Designing a minibinder against a cupin domain

The target is a cupin type-2 domain-containing protein from Archaea.

Target sequence: MSRIEVVRGSELGVGDSTQGIIRRKAFDSETAIVSLSQVAPGIVSGWHHHGTRQLYGFIVSGRLQLEYFLSKQEIADLNVGDFFYIPAELVHRDLNPNKDRELVVVNILVGSGPAVINVDSPSGKIR

Starting binder sequence: SEEDAIFEEMREFIREEFGGEISPEEFEEMLELLEPHLRRGVYASKAIARVRERLPDADEDFFSYLHMYYAGFRAELEMARRRRRRQ

The predicted pose of the binder on its target:
Amino acid sequence: MSRIEVVRGSELGVGDSTQGIIRRKAFDSETAIVSLSQVAPGIVSGWHHHGTRQLYGFIVSGRLQLEYFLSKQEIADLNVGDFFYIPAELVHRDLNPNKDRELVVVNILVGSGPAVINVDSPSGKIR
Amino acid sequence: SEEDAIFEEMREFIREEFGGEISPEEFEEMLELLEPHLRRGVYASKAIARVRERLPDADEDFFSYLHMYYAGFRAELEMARRRRRRQ
């Protein structure tokens, strides 16, 4: 198909689930998934990563704290208008620290394979 | 270098977290396998599959945590390399 494709925000498809995150898809192609994430006020999501997909994100509304692990626990704090990047296979979770505003994020997952892999908490496994 | 520091941190961290669960010879073989994979930016799913071949008797929890930590060091290395390209 060689025409510009439009997906209306009211007609997004069902996305993959993570506890605490509602995901909806606009596009799902061989090379990318373009989706919208919604996180209710005060919610902390389950732990997850995106397999071999790289994630580029943009904060549409609200505030996002991304908690993740390298050699130690890290937190990235993001506000409306911020862009961010999550490398492949990096375990993280989403926190909406606002008590009365929804977090809305646009995500572009580049590559192939599963869109999300939900995992157990990393902090409780090795004493 | 920044990359050398990441590799040293990985070695120290993995020794602390996993060194008592396998023999010293197995530990060194595992590191000799992982470091070249990490240097090339190989994803954890593939790198850890190679470790499974060498350590078939280790339990699933061992591989699950190794996967997670390797992925973290790989991400740190990738982000360091991205910063240098912007300079």
């Amino acid at each position: 198909m060689s025409r510009i494709e439009v997906v209306r925000g009211s007609e997004l498809g069902v996305g993959d689930s993570t506890q605490g995150i509602i995901r909806r898809k606009a596009f799902d192609s061989e090379t990318a998934i373009v989706s919208l994430s919604q996180v209710a006020p005060g919610i902390v999501s389950g732990w997850h990563h995106h397999g071999t997909r790289q994630l580029y994100g943009f904060i549409v509304s609200g505030r996002l704290q991304l908690e993740y692990f390298l050699s130690k626990q890290e937190i990235a704090d993001l506000n409306v208008g911020d862009f961010f990047y999550i490398p492949a296979e990096l375990v993280h979770r989403d926190l909406n620290p606002n008590k009365d505003r929804e977090l809305v994020v646009v995500n572009i997952l580049v590559g192939s394979g599963p869109a999300v892999i939900n995992v157990d908490s990393p902090s409780g496994k090795i004493r | 270098s920044e990359e050398d520091a990441i590799f040293e941190e990985m070695r120290e961290f993995i020794r602390e977290e996993f060194g008592g669960e396998i023999s010293p010879e197995e530990f060194e073989e595992m590191l000799e396998l992982l470091e070249p994979h990490l240097r090339r930016g190989v994803y954890a799913s593939k790198a850890i599959a190679r470790v499974r071949e060498r350590l078939p008797d280790a339990d699933e929890d061992f591989f699950s945590y190794l996967h997670m930590y390797y992925a973290g060091f790989r991400a740190e290395l990738e982000m360091a390399r991205r910063r240098r390209r912007r300079q």

Every structure and outcome here is computed rather than measured, with each effect judged by comparing predicted interfaces.

With the starting binder as our template, what does H67N/G72A do? Both positions lie in the binder's fourth helix, where H67 rests against target E89 and G72 just grazes target F69, L70 and L90.

Result: Predicted binding is about the same, and the template stays. A72 settles against target L70, but N67 has no steady partner and binder F73 loses target S71. The gain and losses may cancel, or each may matter little.

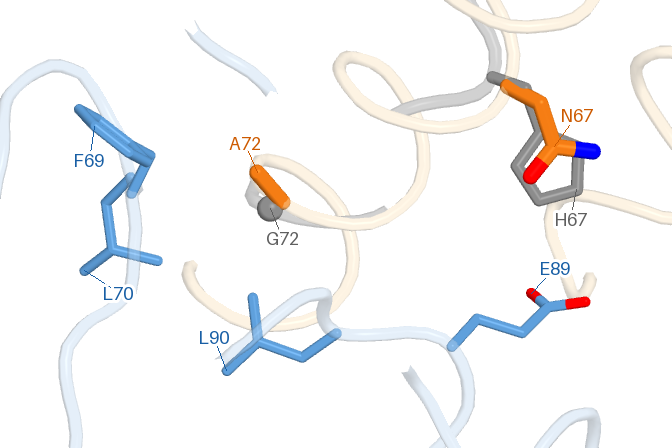
G72A and H67N, with old side chains in gray, new ones in orange, and target F69, L70, E89 and L90 in blue. Each close-up shows one of several predicted models, with close polar atoms joined by dashes; the discussion ignores those that don't recur across predictions.

What about E17M/A44Q? Binder E17, in helix 1, brushes target I126, while A44, in helix 3, makes a backbone hydrogen bond to target E89.

Result: This step is predicted to impair binding severely and is dropped. The binder can no longer be placed reliably, so its new contacts are unknown. A longer side chain at 44 might crowd the approach to target E89, though either swap could be responsible.

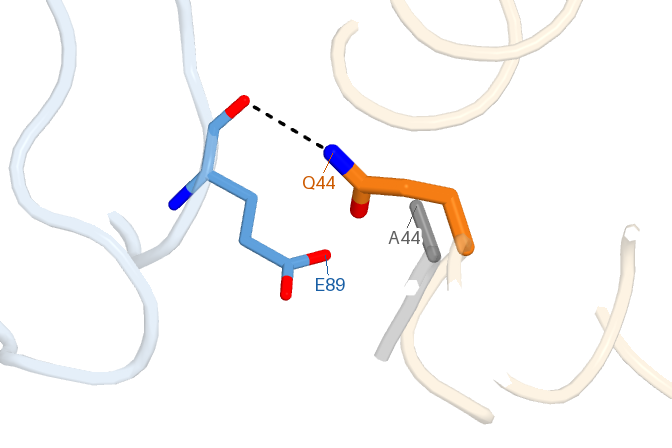
A44Q beside target E89.

Binder Y43, in the loop before helix 3, lies against target T52, A88 and E89. Binder R82, in helix 4, hydrogen-bonds to target Y56 and Y85 and also leans on Y85. What follows from Y43Q/R82Q?

Result: The pair is predicted to impair binding greatly, leaving no dependable model of the complex, and we keep the template. Disturbing two separate contact patches at once is a plausible cause.

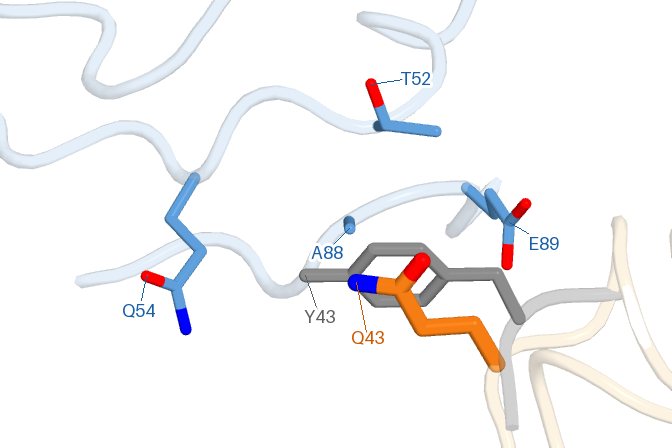
Y43Q among target T52, Q54, A88 and E89.

Suppose the only swap is Y43N. How does a small amide compare with the ring that covers target T52, A88 and E89?

Result: Y43N is predicted to impair binding and is set aside. N43 retains only target E89, and farther off, binder R82 loses its hydrogen bond to target Y85. Asparagine is probably too small to span the surface that tyrosine covers.

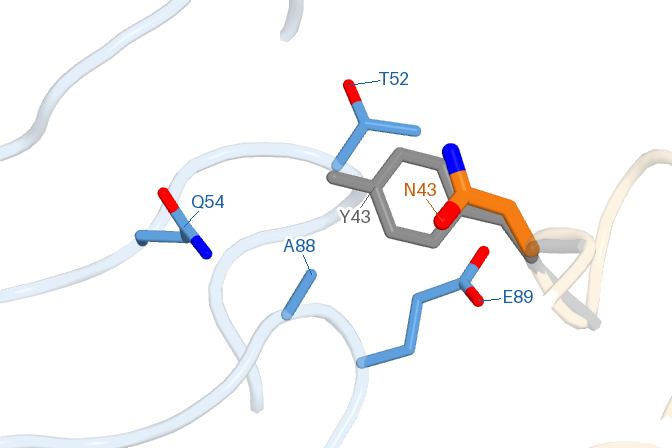
Y43N with target T52, Q54, A88 and E89.

In helix 1, binder E9 touches and hydrogen-bonds to target S71, while R74 in helix 4 only skims target A88. What would you expect of E9R/R74W?

Result: Together they are predicted to impair binding, so the template stands. W74 lies against target P87 and A88, but R9 hardly reaches target S71. Binder F18 also leaves target I126, and binder E78 and R82 lose hydrogen bonds to target Q54 and Y85, respectively. The added nonpolar contact apparently fails to repay these losses.

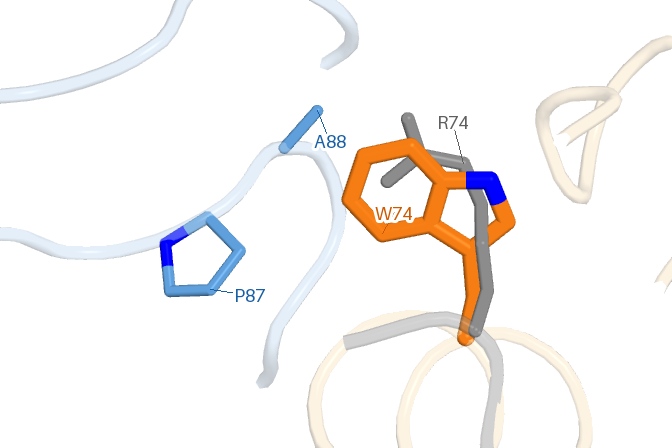
R74W next to target P87 and A88.

A71S/F73Y adds two hydroxyl groups to helix 4, where binder A71 touches target E89 and binder F73 touches target S71. How does the interface respond?

Result: The prediction is impaired binding, and neither swap is kept. The binder's new serine stays against target E89 and hydrogen-bonds to its backbone, while Y73 still meets target S71. These contacts do not explain the decline, although stripping water from a hydroxyl can cost more than a new bond returns.

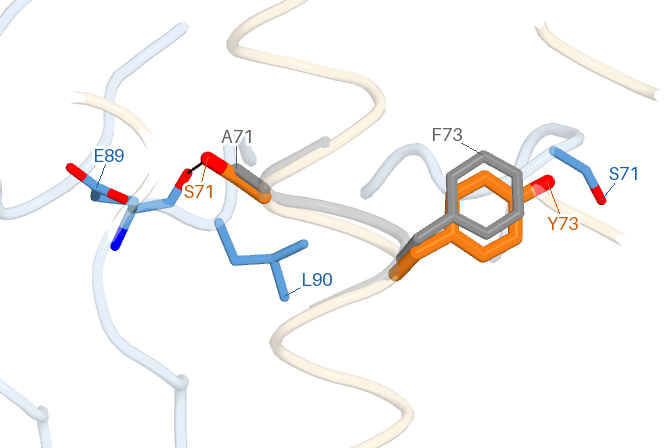
A71S and F73Y with target S71, E89 and L90.

Return to binder E17, with its faint touch on target I126, and A44, with its backbone bond to target E89. What happens when E17A/A44K removes a negative charge and adds a positive one?

Result: This is predicted to impair binding sharply and is discarded. No trustworthy arrangement of the two chains emerges. Lysine might attract target E89, but as with glutamine, its bulk may obstruct the backbone bond. The loss of binder E17, common to both steps, is another candidate.

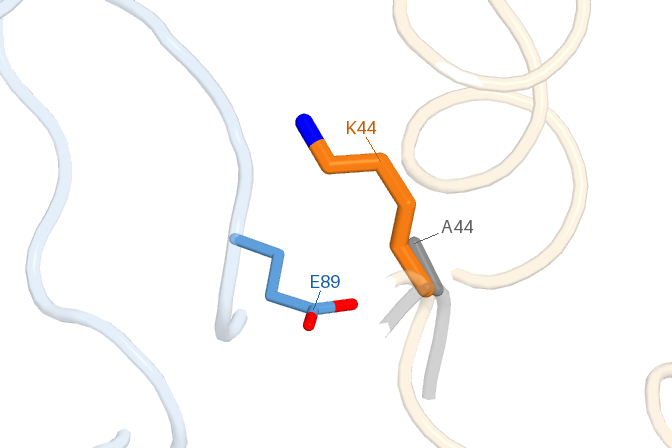
A44K beside target E89.

Binder Y65, in helix 4, sits against target I126. What comes of Y65L, which trades the ring for a smaller, branched hydrocarbon?

Result: Modelled binding is essentially unchanged, and the template keeps its tyrosine. L65 only grazes target K125, and binder F18 loses target I126, which suggests that contact with I126 contributes little.

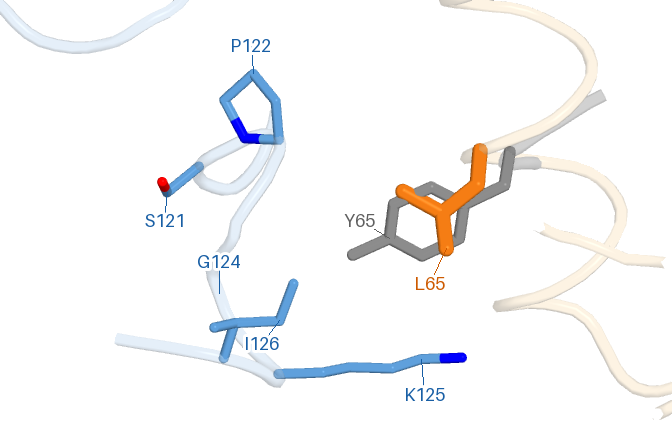
Y65L near target S121, P122, G124, K125 and I126.

Now consider A44S/R82P. Binder A44 bonds through its backbone to target E89, and R82 bonds to target Y56 and Y85. How do serine and proline fare in their places?

Result: The swaps are predicted to impair binding heavily, with no reliable placement of the binder, and are left behind. Proline cannot make arginine's hydrogen bonds and may distort helix 4, but we cannot separate its effect from the serine's.

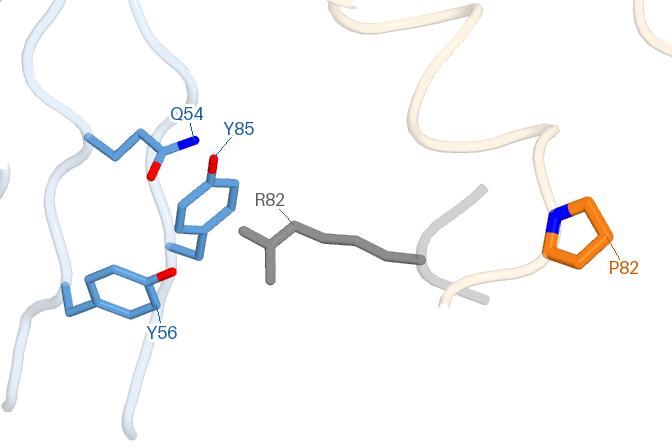
R82P, with the variant laid onto the earlier design's pose, near target Q54, Y56 and Y85.

And if R82V alone replaces the arginine that reaches target Y56 and Y85?

Result: Valine is predicted to impair binding, so arginine stays. V82 makes no lasting contact, and binder E78 no longer lies against target Y85. This position seems to benefit from a long side chain that can donate hydrogen bonds to tyrosine hydroxyls.

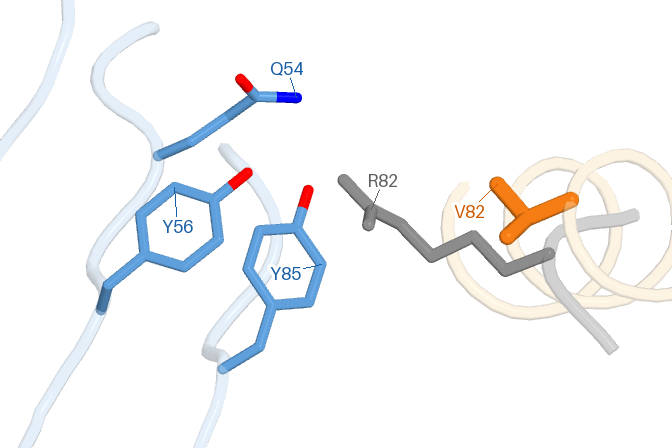
R82V with target Q54, Y56 and Y85.

Neither binder G20, in a loop, nor S64, in helix 4, has a steady contact with the target. What does G20E/S64K do?

Result: It is predicted to improve binding greatly, and both swaps enter the template. K64 forms a salt bridge with target D120, and binder M68 gains contact with target V119, while E20 finds no regular partner. Lysine's reach and positive charge offer the likeliest explanation, though neither swap is tested alone.

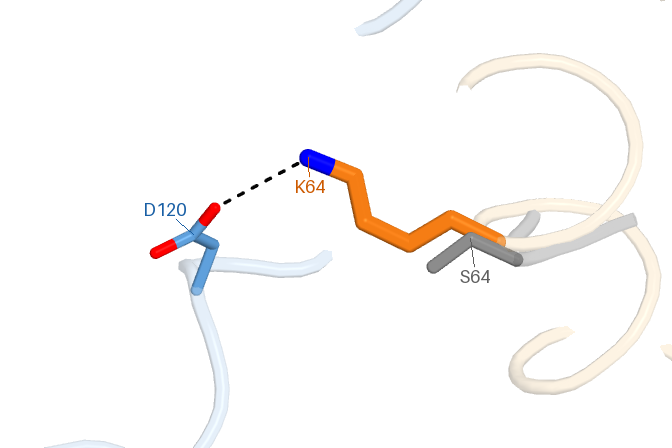
S64K opposite target D120.

On this new template, what is the effect of A44N/S45Y? Both binder residues make backbone hydrogen bonds to target E89, and S45 adds another through its side chain.

Result: The step is predicted to impair binding drastically and is not kept. The complex is too uncertain to read contacts from. Larger side chains may keep the helix 3 backbone away from target E89, and tyrosine cannot put its hydroxyl where serine does.

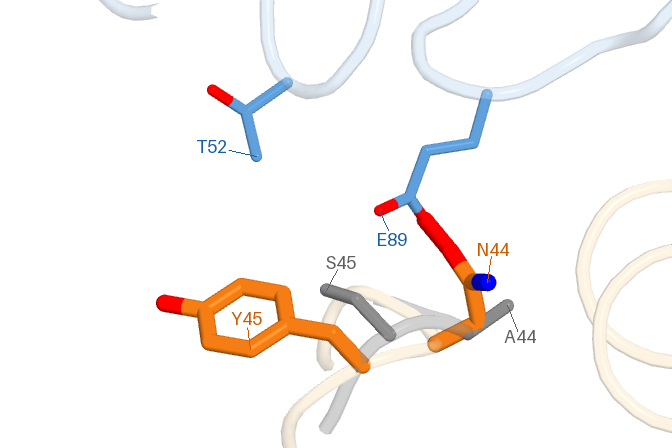
A44N and S45Y with target T52 and E89.

What if we make S45E/H67V instead? Binder S45 holds target E89 by backbone and side chain, whereas H67 only brushes it in the present template.

Result: These swaps are predicted to impair binding, and the template is unchanged. E45 scarcely meets target E89, and V67 has no stable contact. Elsewhere, binder E17 and Y65 pick up target K125 and G124, respectively, and binder R74 bonds to the backbone of target A88. Those gains probably cannot offset replacing a hydrogen-bond donor with a charge that repels target E89.

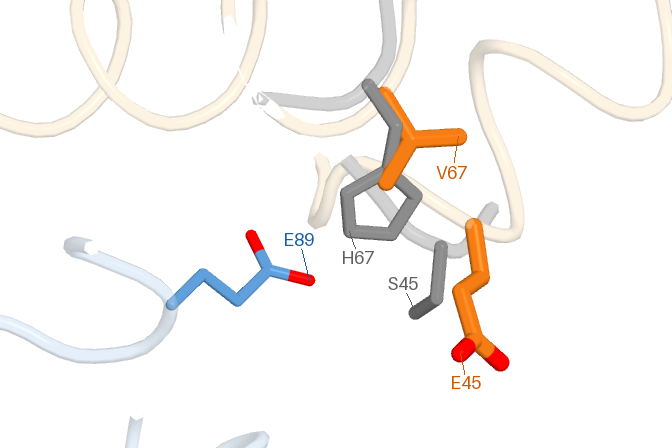
S45E and H67V around target E89.

Binder F13, in helix 1, currently presses against target F69 and S71. What happens when F13V shrinks it?

Result: The swap is predicted to improve binding and joins the template. V13 keeps only a light touch on target S71, but other binder residues engage: E17 makes a backbone hydrogen bond to target K125, M68 reaches target F69, and Y69 meets target S71. Removing the ring may let helix 4 settle more closely onto this patch.

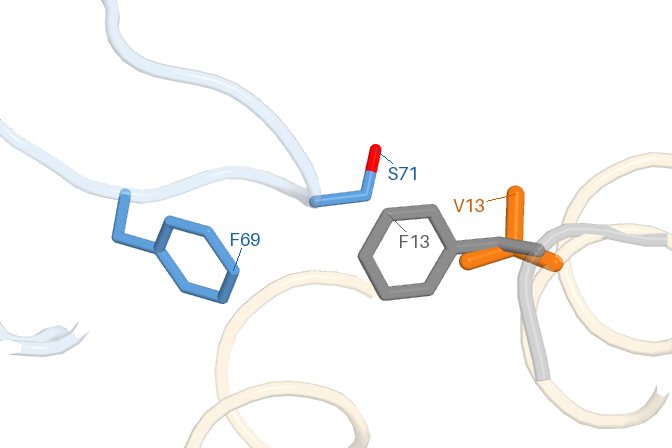
F13V near target F69 and S71.

Binder R74 still only skims target A88. How does R74W behave by itself on the updated template?

Result: Alone, it is predicted to impair binding, and we retain R74. W74 rests on target A88, but binder Y65 loses target P122, binder M68 loses target V91, and binder E78 loses its hydrogen bond to target Q54. In both appearances, tryptophan comes with a local gain and distant losses, so its bulk may shift the whole helix.

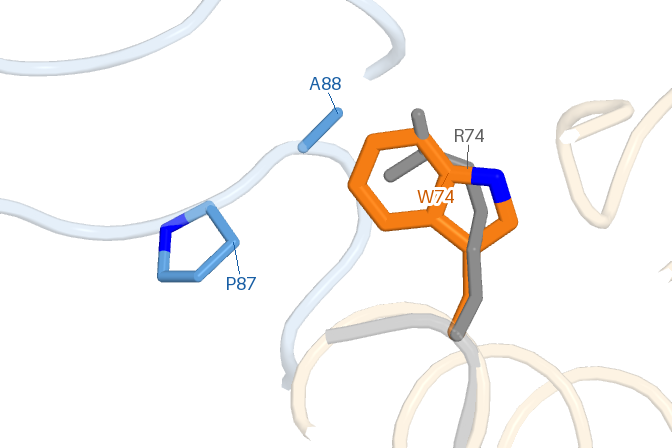
R74W alongside target P87 and A88.

By now binder E9 makes only glancing contact with target S71, while A75, in helix 4, sits against target P87. Where does E9D/A75Q take us?

Result: Binding is predicted to be severely impaired, no credible bound position is found, and the template stays. Glutamine may not fit where alanine's methyl group meets the proline ring, although a contribution from E9D cannot be excluded.

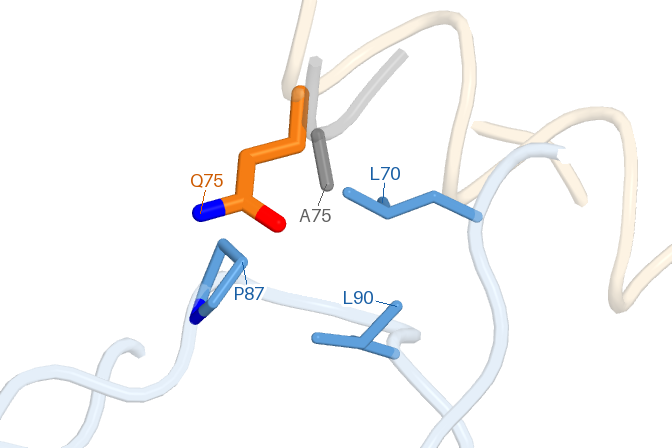
A75Q among target L70, P87 and L90.

Farther along helix 4, binder E78 hydrogen-bonds to target Q54 and Y85 and lies against Y85, while M79 touches target P87. What do you expect from E78T/M79F?

Result: The pair is predicted to improve binding and is carried forward. T78 and F79 each rest against both target Y85 and P87. The hydrogen bonds from position 78 disappear, as does the one from binder R82 to target Y85. Broader nonpolar contact with the two target rings plausibly outweighs those bonds, but neither swap can be credited separately.

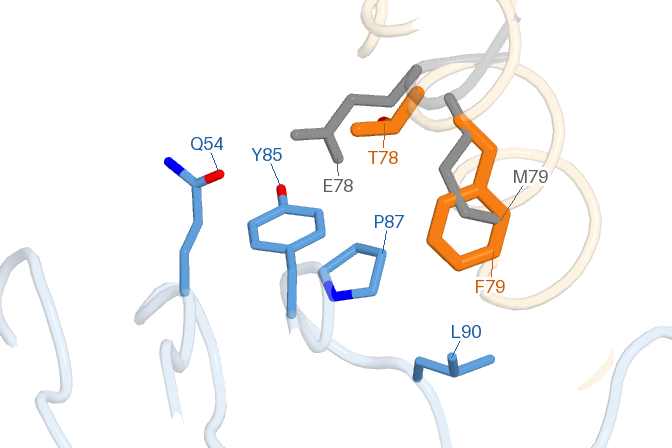
E78T and M79F with target Q54, Y85, P87 and L90.

The best design overall carries F13V/G20E/S64K/E78T/M79F. Its interface is modelled with confidence, and it is predicted to bind far better than the starting binder.

Final binder sequence: SEEDAIFEEMREVIREEFGEEISPEEFEEMLELLEPHLRRGVYASKAIARVRERLPDADEDFFKYLHMYYAGFRAELTFARRRRRRQ

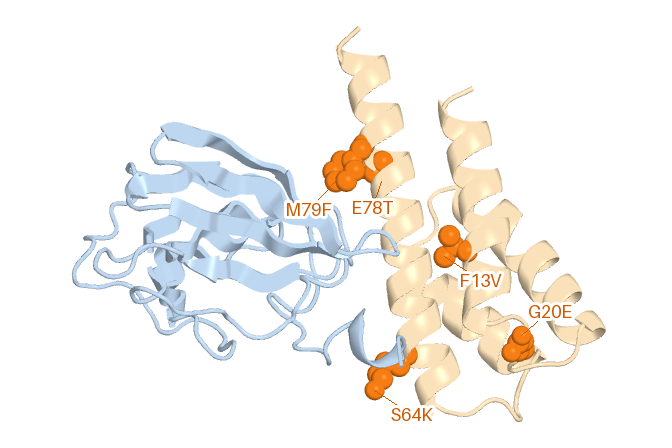
The whole final complex, with the target in pale blue, the binder in pale orange, and side chains that differ from the start as orange spheres.

So what does this target want from a binder? Around target E89, the predictions favor a large aromatic residue at binder position 43, followed by small residues, A44 and S45, that supply backbone and hydroxyl hydrogen bonds. Only the swap at 43 was isolated, so the preference at 44 and 45 is inferred from pairs.

Along helix 4, they favor a long, positive side chain at 64 for target D120, and they retain a flexible, nonpolar methionine at 68 among target F69, V91, V119 and P122. Alanines at binder 71 and 75 suit the close approach to target E89 and P87. Threonine at 78 and phenylalanine at 79 together cover target Y85 and P87, and arginine at 82 reaches target Y56. In helix 1, valine is favored over phenylalanine at 13.

The predictions argue against designs with extra bulk at binder 44, 45 or 75, a negative charge facing target E89, hydroxyls added together at binder 71 and 73, tryptophan at 74, or a short side chain at 82. They tend to favor a new contact when the rest of the interface stays seated around it.